Biochemist: The target is an Imm52 family immunity protein from Providencia, possibly just one domain, and the binder is a nanobody.

Target sequence: MKVKNVIGLAERLKNALLGILSNKDNVAVIFVQTNHYQMEEKNVFPERIPVGWMLYLNKEVTKEQVPMAAQLINIENEKNTGTLMISTNEVFDGTDELHIKKANEIEIQLAAYGLLPTYQDIYS

Starting nanobody: EVQLVESGGGLVQAGESLRLSCAASGSTFSFRIVGWYRQPPGKQREGVAAIPDDGTEAYAESVKGRFAISKANAKNTVYLQMNSLRPEDTAVYYCKVAGEKSAYWGQGTQVTVSS

Predicted complex (target, then binder):
């Protein structure tokens, strides 16, 4: 019998993002694009960075502001200060209504608190 | 299949008010109206207001304090109260459903604000 060390895809992606934030200075944003979500206009604000599965912002975000997030990870290290938000601990499925809803509810709250940048804010 | 119908647009003078309505038909389990959007002449479509199931409504900064989003879940309808209208609010206004299969847009309703 083979012993399998099963680490979920969400955990592997989270750890990859944390690795980026430990190695690259002054990261403003990281967002994870997934099939069947942003490109099909299922996110809330077409002009803003989507939450989707995972979003890092170089801003403080509290659990009180986004209580529906599956995880909120405070990043404070030598290279970066910010917040990594994870909408669901499952693999994000852009055809799953509950995943879409969770990502969109976080997106709305970030926008309501003035925390959600536009693409212009990032690329200008 | 989901169908969205926007209504309530028109031509008004600056400083006046309009109330937009968005009604959805189809399976209520597979959709919800997310918010209001607008496309000004010659520009890209942008978000105006969004309404969550629970939590705080979001507004574009340019409309904050002037516009108010609300919903009547029993009627599957979302509203946008637009007060103190300005010429830069001139646009086609849309609502959208973010469904599991795809996003669906309404046909739009024209709002024109003359100075």
């Amino acid at each position: 019998m083979k012993v399998k060390n099963v680490i979920g895809l969400a955990e592997r992606l989270k750890n990859a993002l944390l690795g980026i934030l430990s190695n690259k200075d002054n990261v403003a944003v990281i967002f994870v694009q997934t099939n069947h979500y942003q490109m099909e206009e299922k996110n809330v604000f077409p002009e803003r960075i989507p939450v989707g599965w995972m979003l890092y912002l170089n801003k403080e975000v509290t659990k009180e502001q986004v209580p529906m997030a599956a995880q909120l990870i405070n990043i404070e290290n030598e290279k970066n200060t910010g917040t990594l938000m994870i909408s669901t601990n499952e693999v994000f499925d852009g055809t799953d209504e509950l995943h879409i809803k969770k990502a969109n509810e976080i997106e709305i709250q970030l926008a309501a608190y003035g925390l959600l940048p536009t693409y212009q804010d990032i690329y200008s | 299949e989901v169908q969205l119908v926007e209504s309530g647009g028109g031509l008004v003078q600056a400083g006046e008010s309009l109330r937009l309505s968005c009604a959805a038909s189809g399976s209520t389990f597979s959709f919800r109206i997310v918010g209001w959007y607008r496309q000004p002449p010659g520009k890209q479509r942008e978000g105006v207001a969004a309404i969550p199931d629970d939590g705080t409504e979001a507004y574009a900064e340019s409309v904050k304090g002037r516009f108010a989003i609300s919903k009547a879940n029993a009627k599957n309808t979302v509203y946008l109260q637009m007060n103190s209208l300005r010429p830069e609010d001139t646009a086609v206004y849309y609502c959208k459903v973010a469904g599991e299969k795809s996003a669906y847009w309404g046909q739009g309703t024209q709002v024109t604000v003359s100075s």

Where is the site?

Structural biologist: It spans a target loop, Glu40 to Arg48, and a helical face, Glu97 to Ala112. Both chains are numbered sequentially, without an antibody scheme. All structures and effects here come from prediction, not measurement.

Biochemist: Taking the starting nanobody as the reference, what about mutating phenylalanine 31 to methionine, aspartate 53 to arginine and lysine 101 to tryptophan?

Structural biologist: That variant is predicted to bind far worse. No reliable pose emerges. In the reference, binder Asp53 in CDR2 forms a salt bridge with target Lys101, while the other two positions only graze the target. Arginine could turn that attraction into repulsion, but the mutations aren't tested separately.

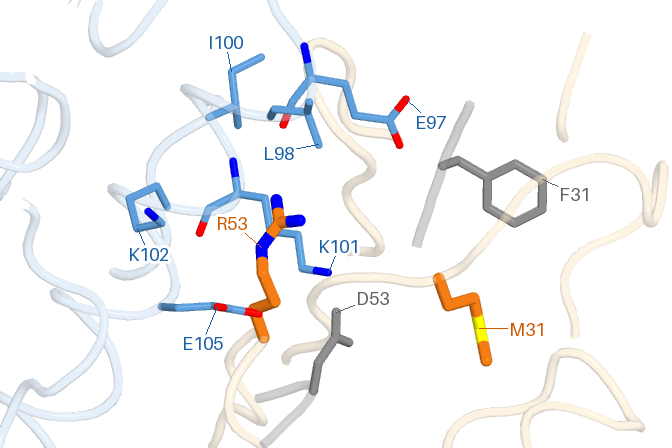
Aspartate 53 to arginine and phenylalanine 31 to methionine, overlaid on the reference pose near target Glu97, Lys101 and Glu105, with old side chains gray, new ones orange and target residues blue. These views use one predicted model apiece and draw its polar contacts as dashes; the discussion ignores those that don't recur across predictions.

Biochemist: And glutamate 57 to leucine, in CDR2?

Structural biologist: The calculation strongly disfavors it. The complex becomes uncertain, although binder Glu57 only brushes target Ala112. The contacts don't explain this.

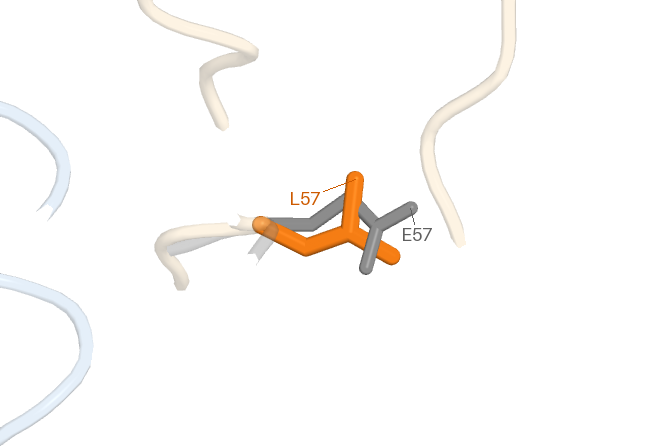
Glutamate 57 to leucine, overlaid on the reference pose, with no target residue close enough to draw.

Biochemist: What does the nanobody's lysine 101 to arginine do?

Structural biologist: It is computed to be highly unfavorable. This CDR3 lysine just skims target Glu40 and Lys42, and arginine keeps its charge, so the loss of a dependable pose has no evident cause.

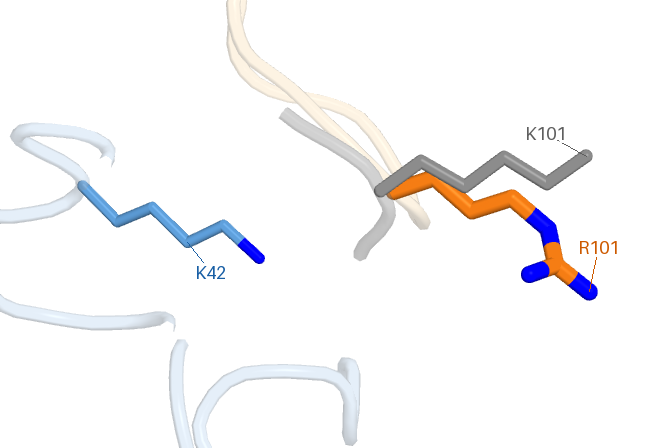
Lysine 101 to arginine, near target Lys42.

Biochemist: How about serine 30 to aspartate, aspartate 53 to methionine and lysine 96 to tyrosine?

Structural biologist: The variant is predicted to bind much more weakly. Its placement is unresolved. Methionine cannot make the salt bridge to target Lys101, and tyrosine removes the CDR3 lysine that hydrogen-bonds to the backbone of target Glu41 and Asn43. Either could matter, as could a new negative charge near target Glu97.

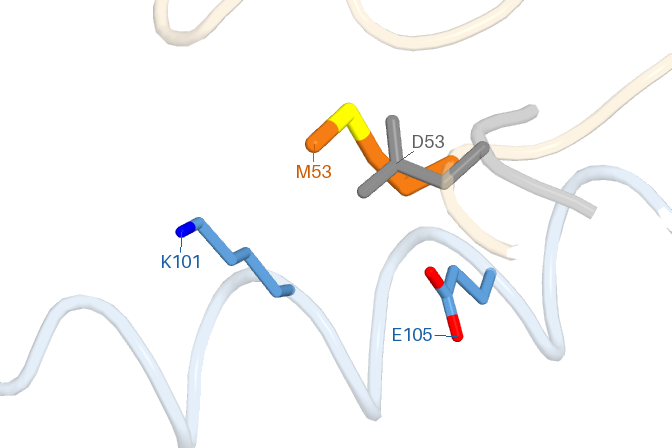
Aspartate 53 to methionine, near target Lys101 and Glu105.

Biochemist: Alanine 98 to lysine, in CDR3?

Structural biologist: That is strongly disfavored by the calculation. Binder Ala98 rests against target Lys42, and with lysine there no convincing complex forms. A long, positive side chain may be poorly suited beside another lysine.

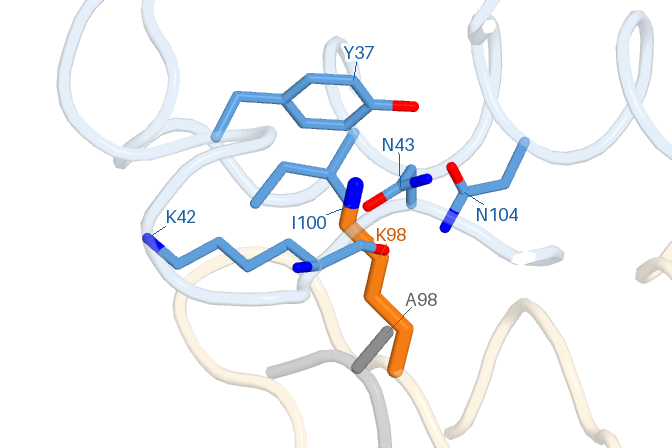
Alanine 98 to lysine, overlaid on the reference pose near target Lys42, Asn43, Ile100 and Asn104.

Biochemist: Suppose we combine arginine 32 to glycine, proline 52 to threonine and alanine 58 to serine.

Structural biologist: Then the nanobody is predicted to bind worse. Gly32 gives up arginine's contact with target Lys101, and binder Thr56 loses its backbone hydrogen bond to target Gln109 and its contact with Ala112. Binder Thr52 still meets target Ile108, which Ser58 now reaches too. No single mutation can be blamed.

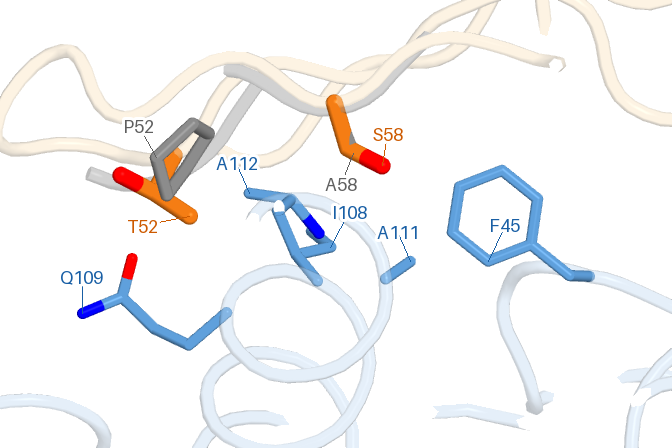
Alanine 58 to serine and proline 52 to threonine, near target Phe45, Ile108 and Ala112.

Biochemist: What of serine 30 to threonine, arginine 32 to serine and glutamate 57 to valine?

Structural biologist: Predicted binding is about unchanged. Neither new CDR1 residue holds a lasting contact, and Val57 only brushes target Ala112. Since valine is tolerated here, hydrophobicity alone seems not to explain the leucine result. The starting design remains the reference.

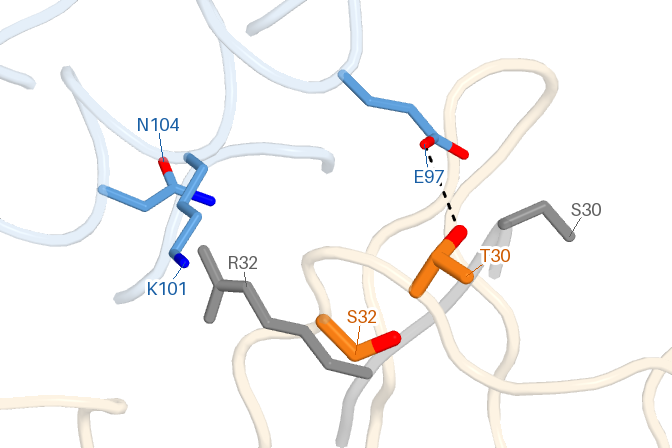
Arginine 32 to serine and serine 30 to threonine, near target Glu97, Lys101 and Asn104.

Biochemist: And proline 52 to serine by itself?

Structural biologist: This one is predicted to bind more tightly, and it becomes the reference. Ser52 keeps the contact with target Ile108 while its surroundings shift. Binder Ile33 gains contact with target Asn104, Thr56 with Ile108, and Ala58 with Phe45. Binder Arg32 leaves target Lys101, Ala50 leaves Phe45, and Thr56 loses its bond to Gln109. Removing proline's ring may let CDR2 settle better against the helix.

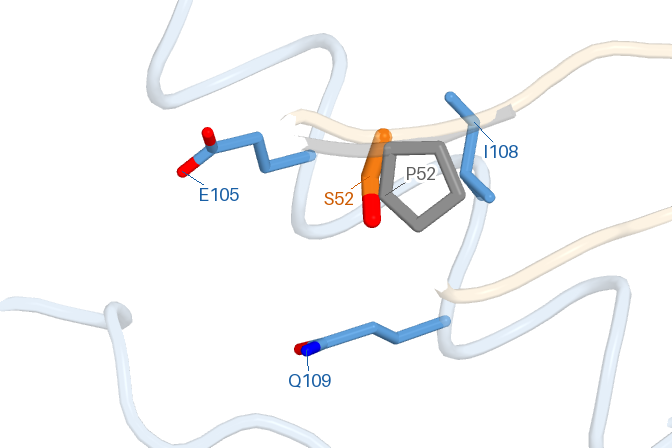
Proline 52 to serine, near target Glu105, Ile108 and Gln109.

Biochemist: From there, arginine 32 to tyrosine, tyrosine 59 to phenylalanine and lysine 96 to tyrosine?

Structural biologist: The combination is computed to be very unfavorable. The pose is no longer trustworthy. In the reference, binder Arg32 forms a salt bridge with target Glu97, and Tyr59 bonds to target Arg48 through its backbone, which phenylalanine could also do. Losing binder Lys96 and its hydrogen bonds is again a suspect, though not isolated.

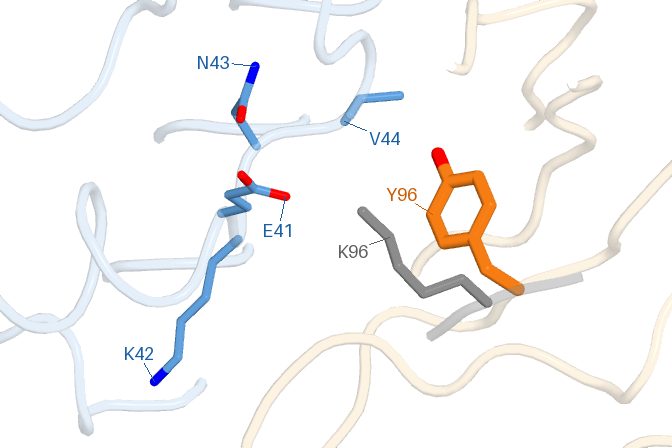
Lysine 96 to tyrosine, near target Glu41 through Val44.

Biochemist: What happens with only arginine 32 to serine?

Structural biologist: The calculation shows little difference, and the reference stays. The salt bridge to target Glu97 goes, so it appears dispensable. Binder Ile33 picks up target Lys101, while binder Ala98, Ala103 and Trp105 lose some contact with target Lys42 or Glu41.

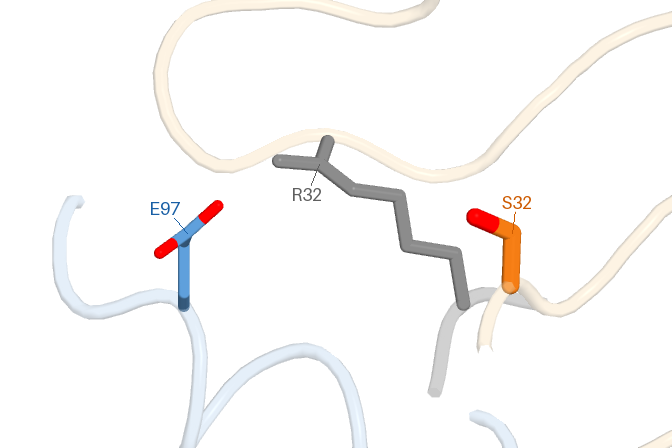
Arginine 32 to serine, near target Glu97.

Biochemist: And the nanobody's lysine 101 to tyrosine?

Structural biologist: It is computed to be roughly neutral. Tyrosine merely skims target Glu40, so this position seems not to need a positive charge.

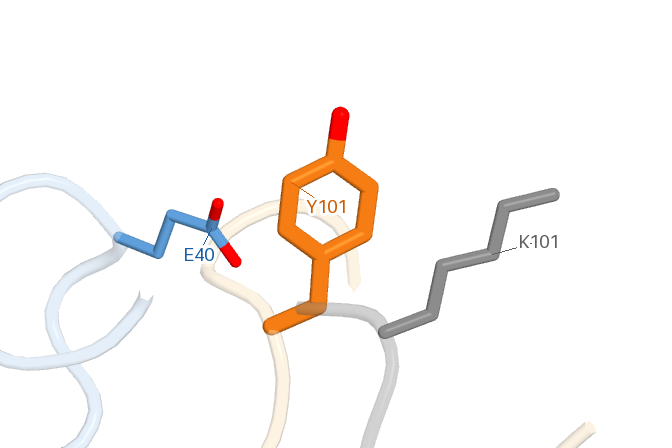
Lysine 101 to tyrosine, near target Glu40, with the reference overlaid on the variant's pose.

Biochemist: Consider arginine 32 to serine, isoleucine 33 to tyrosine and aspartate 54 to serine.

Structural biologist: That variant is predicted to bind better and takes over as the reference. Binder Ile33 touched only the helix. Tyr33 spans both parts of the site, lying against target Asn43, Val44, Asn104 and Ile108 and hydrogen-bonding to the backbone of Lys42 and Asn43. Binder Ser32 now bonds to target Asn104, and Ser54 and Thr56 to target Glu105, although Tyr59 loses its bond to Arg48.

Biochemist: Which mutation is responsible?

Structural biologist: That is unresolved, though Ser32 alone changed little. Tyrosine offers a ring for packing and a hydroxyl for the loop backbone, while replacing binder Asp54, which hardly contacted the target, puts a hydrogen-bond donor rather than an acid near target Glu105. Both could help.

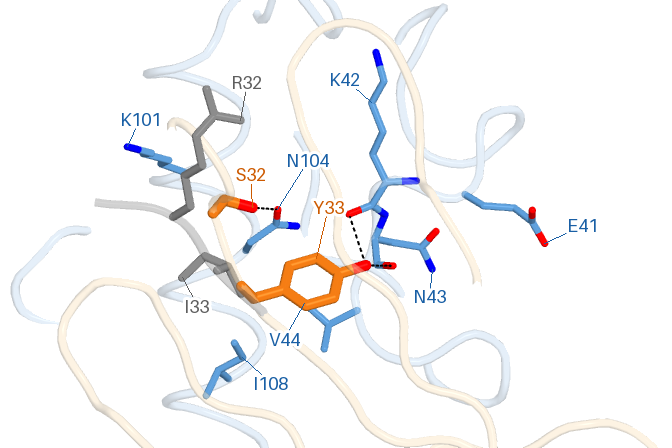
Isoleucine 33 to tyrosine and arginine 32 to serine, near target Lys42, Asn43, Val44, Asn104 and Ile108.

Biochemist: What about alanine 58 to glycine, alanine 98 to leucine and glutamate 100 to arginine?

Structural biologist: Predicted binding stays about level. Binder Arg100 replaces a like-charge pairing with a salt bridge to target Glu97, and Leu98 still meets target Lys42. However, Gly58 loosens contact with target Ile108, Ala111 and Ala112, and Tyr33 loses its bond to Lys42. Gains and losses may cancel.

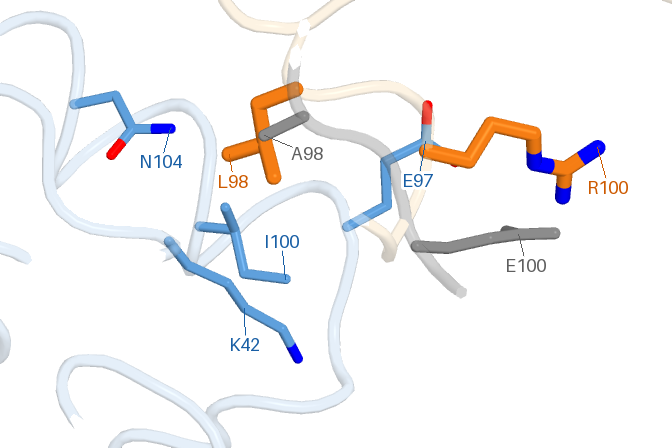
Glutamate 100 to arginine and alanine 98 to leucine, near target Lys42 and Glu97, with the reference overlaid on the variant's pose.

Biochemist: And threonine 56 to tyrosine, glutamate 57 to threonine and glutamate 100 to arginine?

Structural biologist: The calculation neither favors nor disfavors them. Binder Tyr56 keeps contact with target Gln109 but loses Ile108 and the hydrogen bond to Glu105, which gains one from the backbone of binder Ser54. Thr57 stays peripheral, and Arg100 touches target Glu97 without a salt bridge.

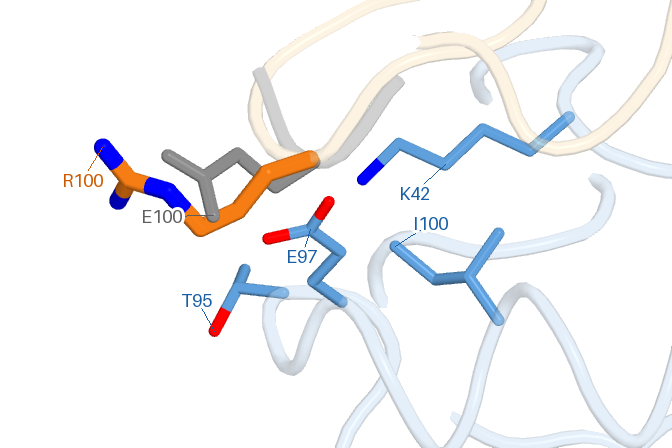
Glutamate 100 to arginine, near target Lys42, Thr95 and Glu97.

Biochemist: Glutamate 57 to threonine on its own?

Structural biologist: No real change is predicted. Either side chain only grazes target Ile108 and Ala112.

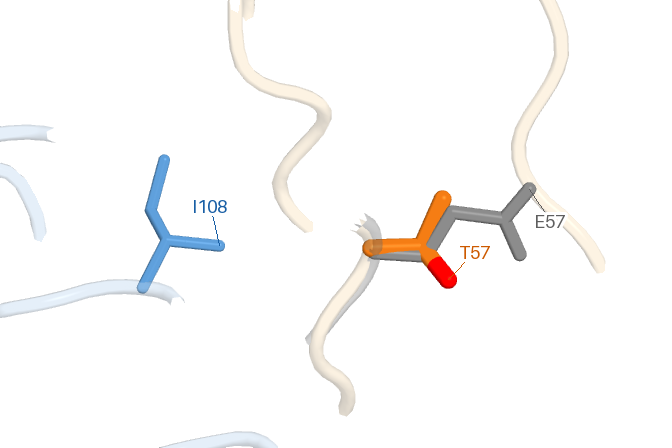
Glutamate 57 to threonine, near target Ile108.

Biochemist: And glutamate 100 to arginine alone?

Structural biologist: It is predicted to bind about as well as the reference. Arginine removes the like charge beside target Glu97 and adds a hydrogen bond to the backbone of target Thr95. Both residues bond to target Lys42 through their own backbone, which may matter more than their charge.

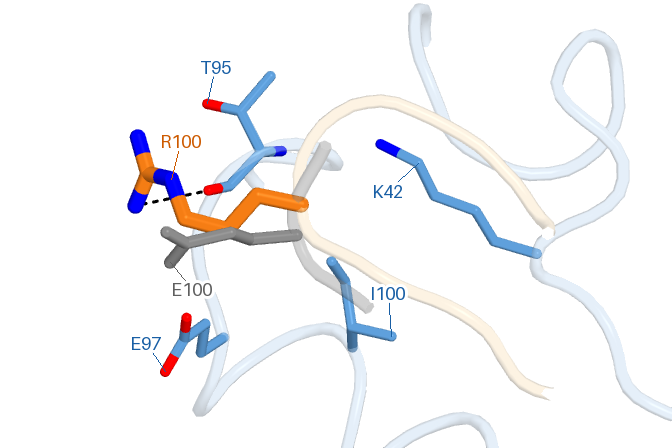
Glutamate 100 to arginine, near target Lys42, Thr95, Glu97 and Ile100.

Biochemist: How do tyrosine 33 to proline, serine 52 to isoleucine and aspartate 53 to tryptophan fare?

Structural biologist: Together they are predicted to bind far more weakly. Binder Pro33 touches only target Lys42, giving up tyrosine's hydrogen bonds and its reach to the helix. Ile52 and Trp53 lie against that helix but forfeit the reference's hydrogen bond to target Glu105 and salt bridge to Lys101. Binder Ser32 also loses its contacts. Nonpolar bulk seems a poor replacement for this polar network.

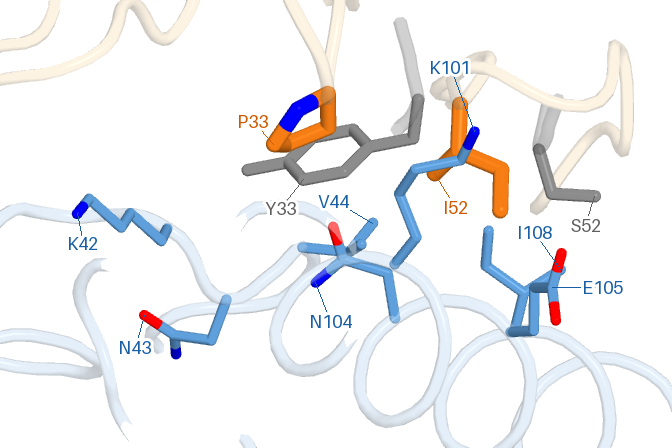
Tyrosine 33 to proline and serine 52 to isoleucine, near target Lys42, Asn104, Glu105 and Ile108.

Biochemist: What about the nanobody's lysine 101 to threonine?

Structural biologist: The computed effect is negligible. Threonine stays at the fringe of target Glu40 and Lys42, though binder Tyr33 loses its bond to Lys42. The reference is kept.

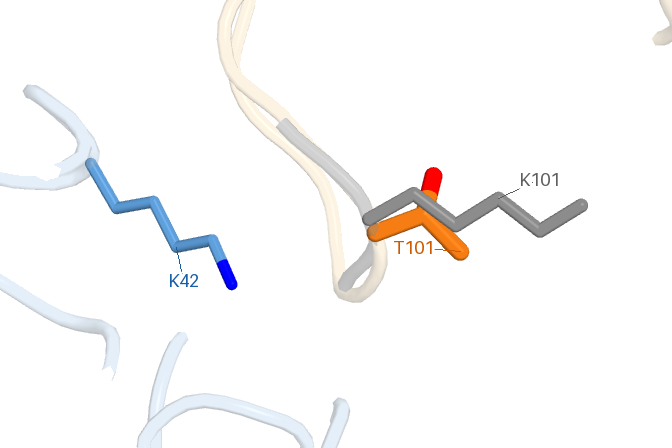
Lysine 101 to threonine, near target Lys42.

Biochemist: Which design comes out best overall?

Structural biologist: The one carrying arginine 32 to serine, isoleucine 33 to tyrosine, proline 52 to serine and aspartate 54 to serine. It is predicted to bind better than the start, with a confidently modelled interface.

Final nanobody: EVQLVESGGGLVQAGESLRLSCAASGSTFSFSYVGWYRQPPGKQREGVAAISDSGTEAYAESVKGRFAISKANAKNTVYLQMNSLRPEDTAVYYCKVAGEKSAYWGQGTQVTVSS

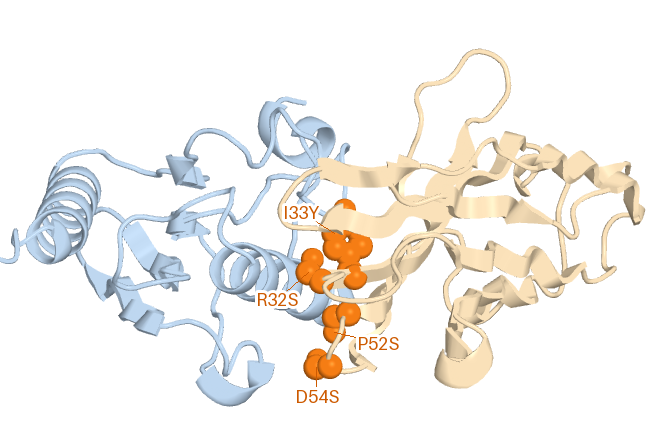
The final complex, with the target pale blue, the binder pale orange and the mutated side chains as orange spheres.

Biochemist: So what does this target want from a binder?

Structural biologist: The predictions favor a design with tyrosine at binder position 33, bridging the target's loop and helix, and small hydroxyl side chains at 52, 54 and 56 around target Glu105. Binder Asp53 pairs with target Lys101, and Lys96 bonds to the loop backbone. Every variant replacing either is strongly disfavored, though always alongside other mutations. Binder Ala50 and Ala58 cover target Ile108, while framework Tyr37, Gly47 and Trp105 hydrogen-bond to the loop, although of these only position 58 is varied.

Binder positions 32 and 100 tolerate a change of charge. The predictions argue against lysine at binder position 98 and against exchanging the polar groups at 33, 52 and 53 together for nonpolar ones. They also disfavor leucine at 57 and arginine at 101, although both of these peripheral binder positions accept other residues.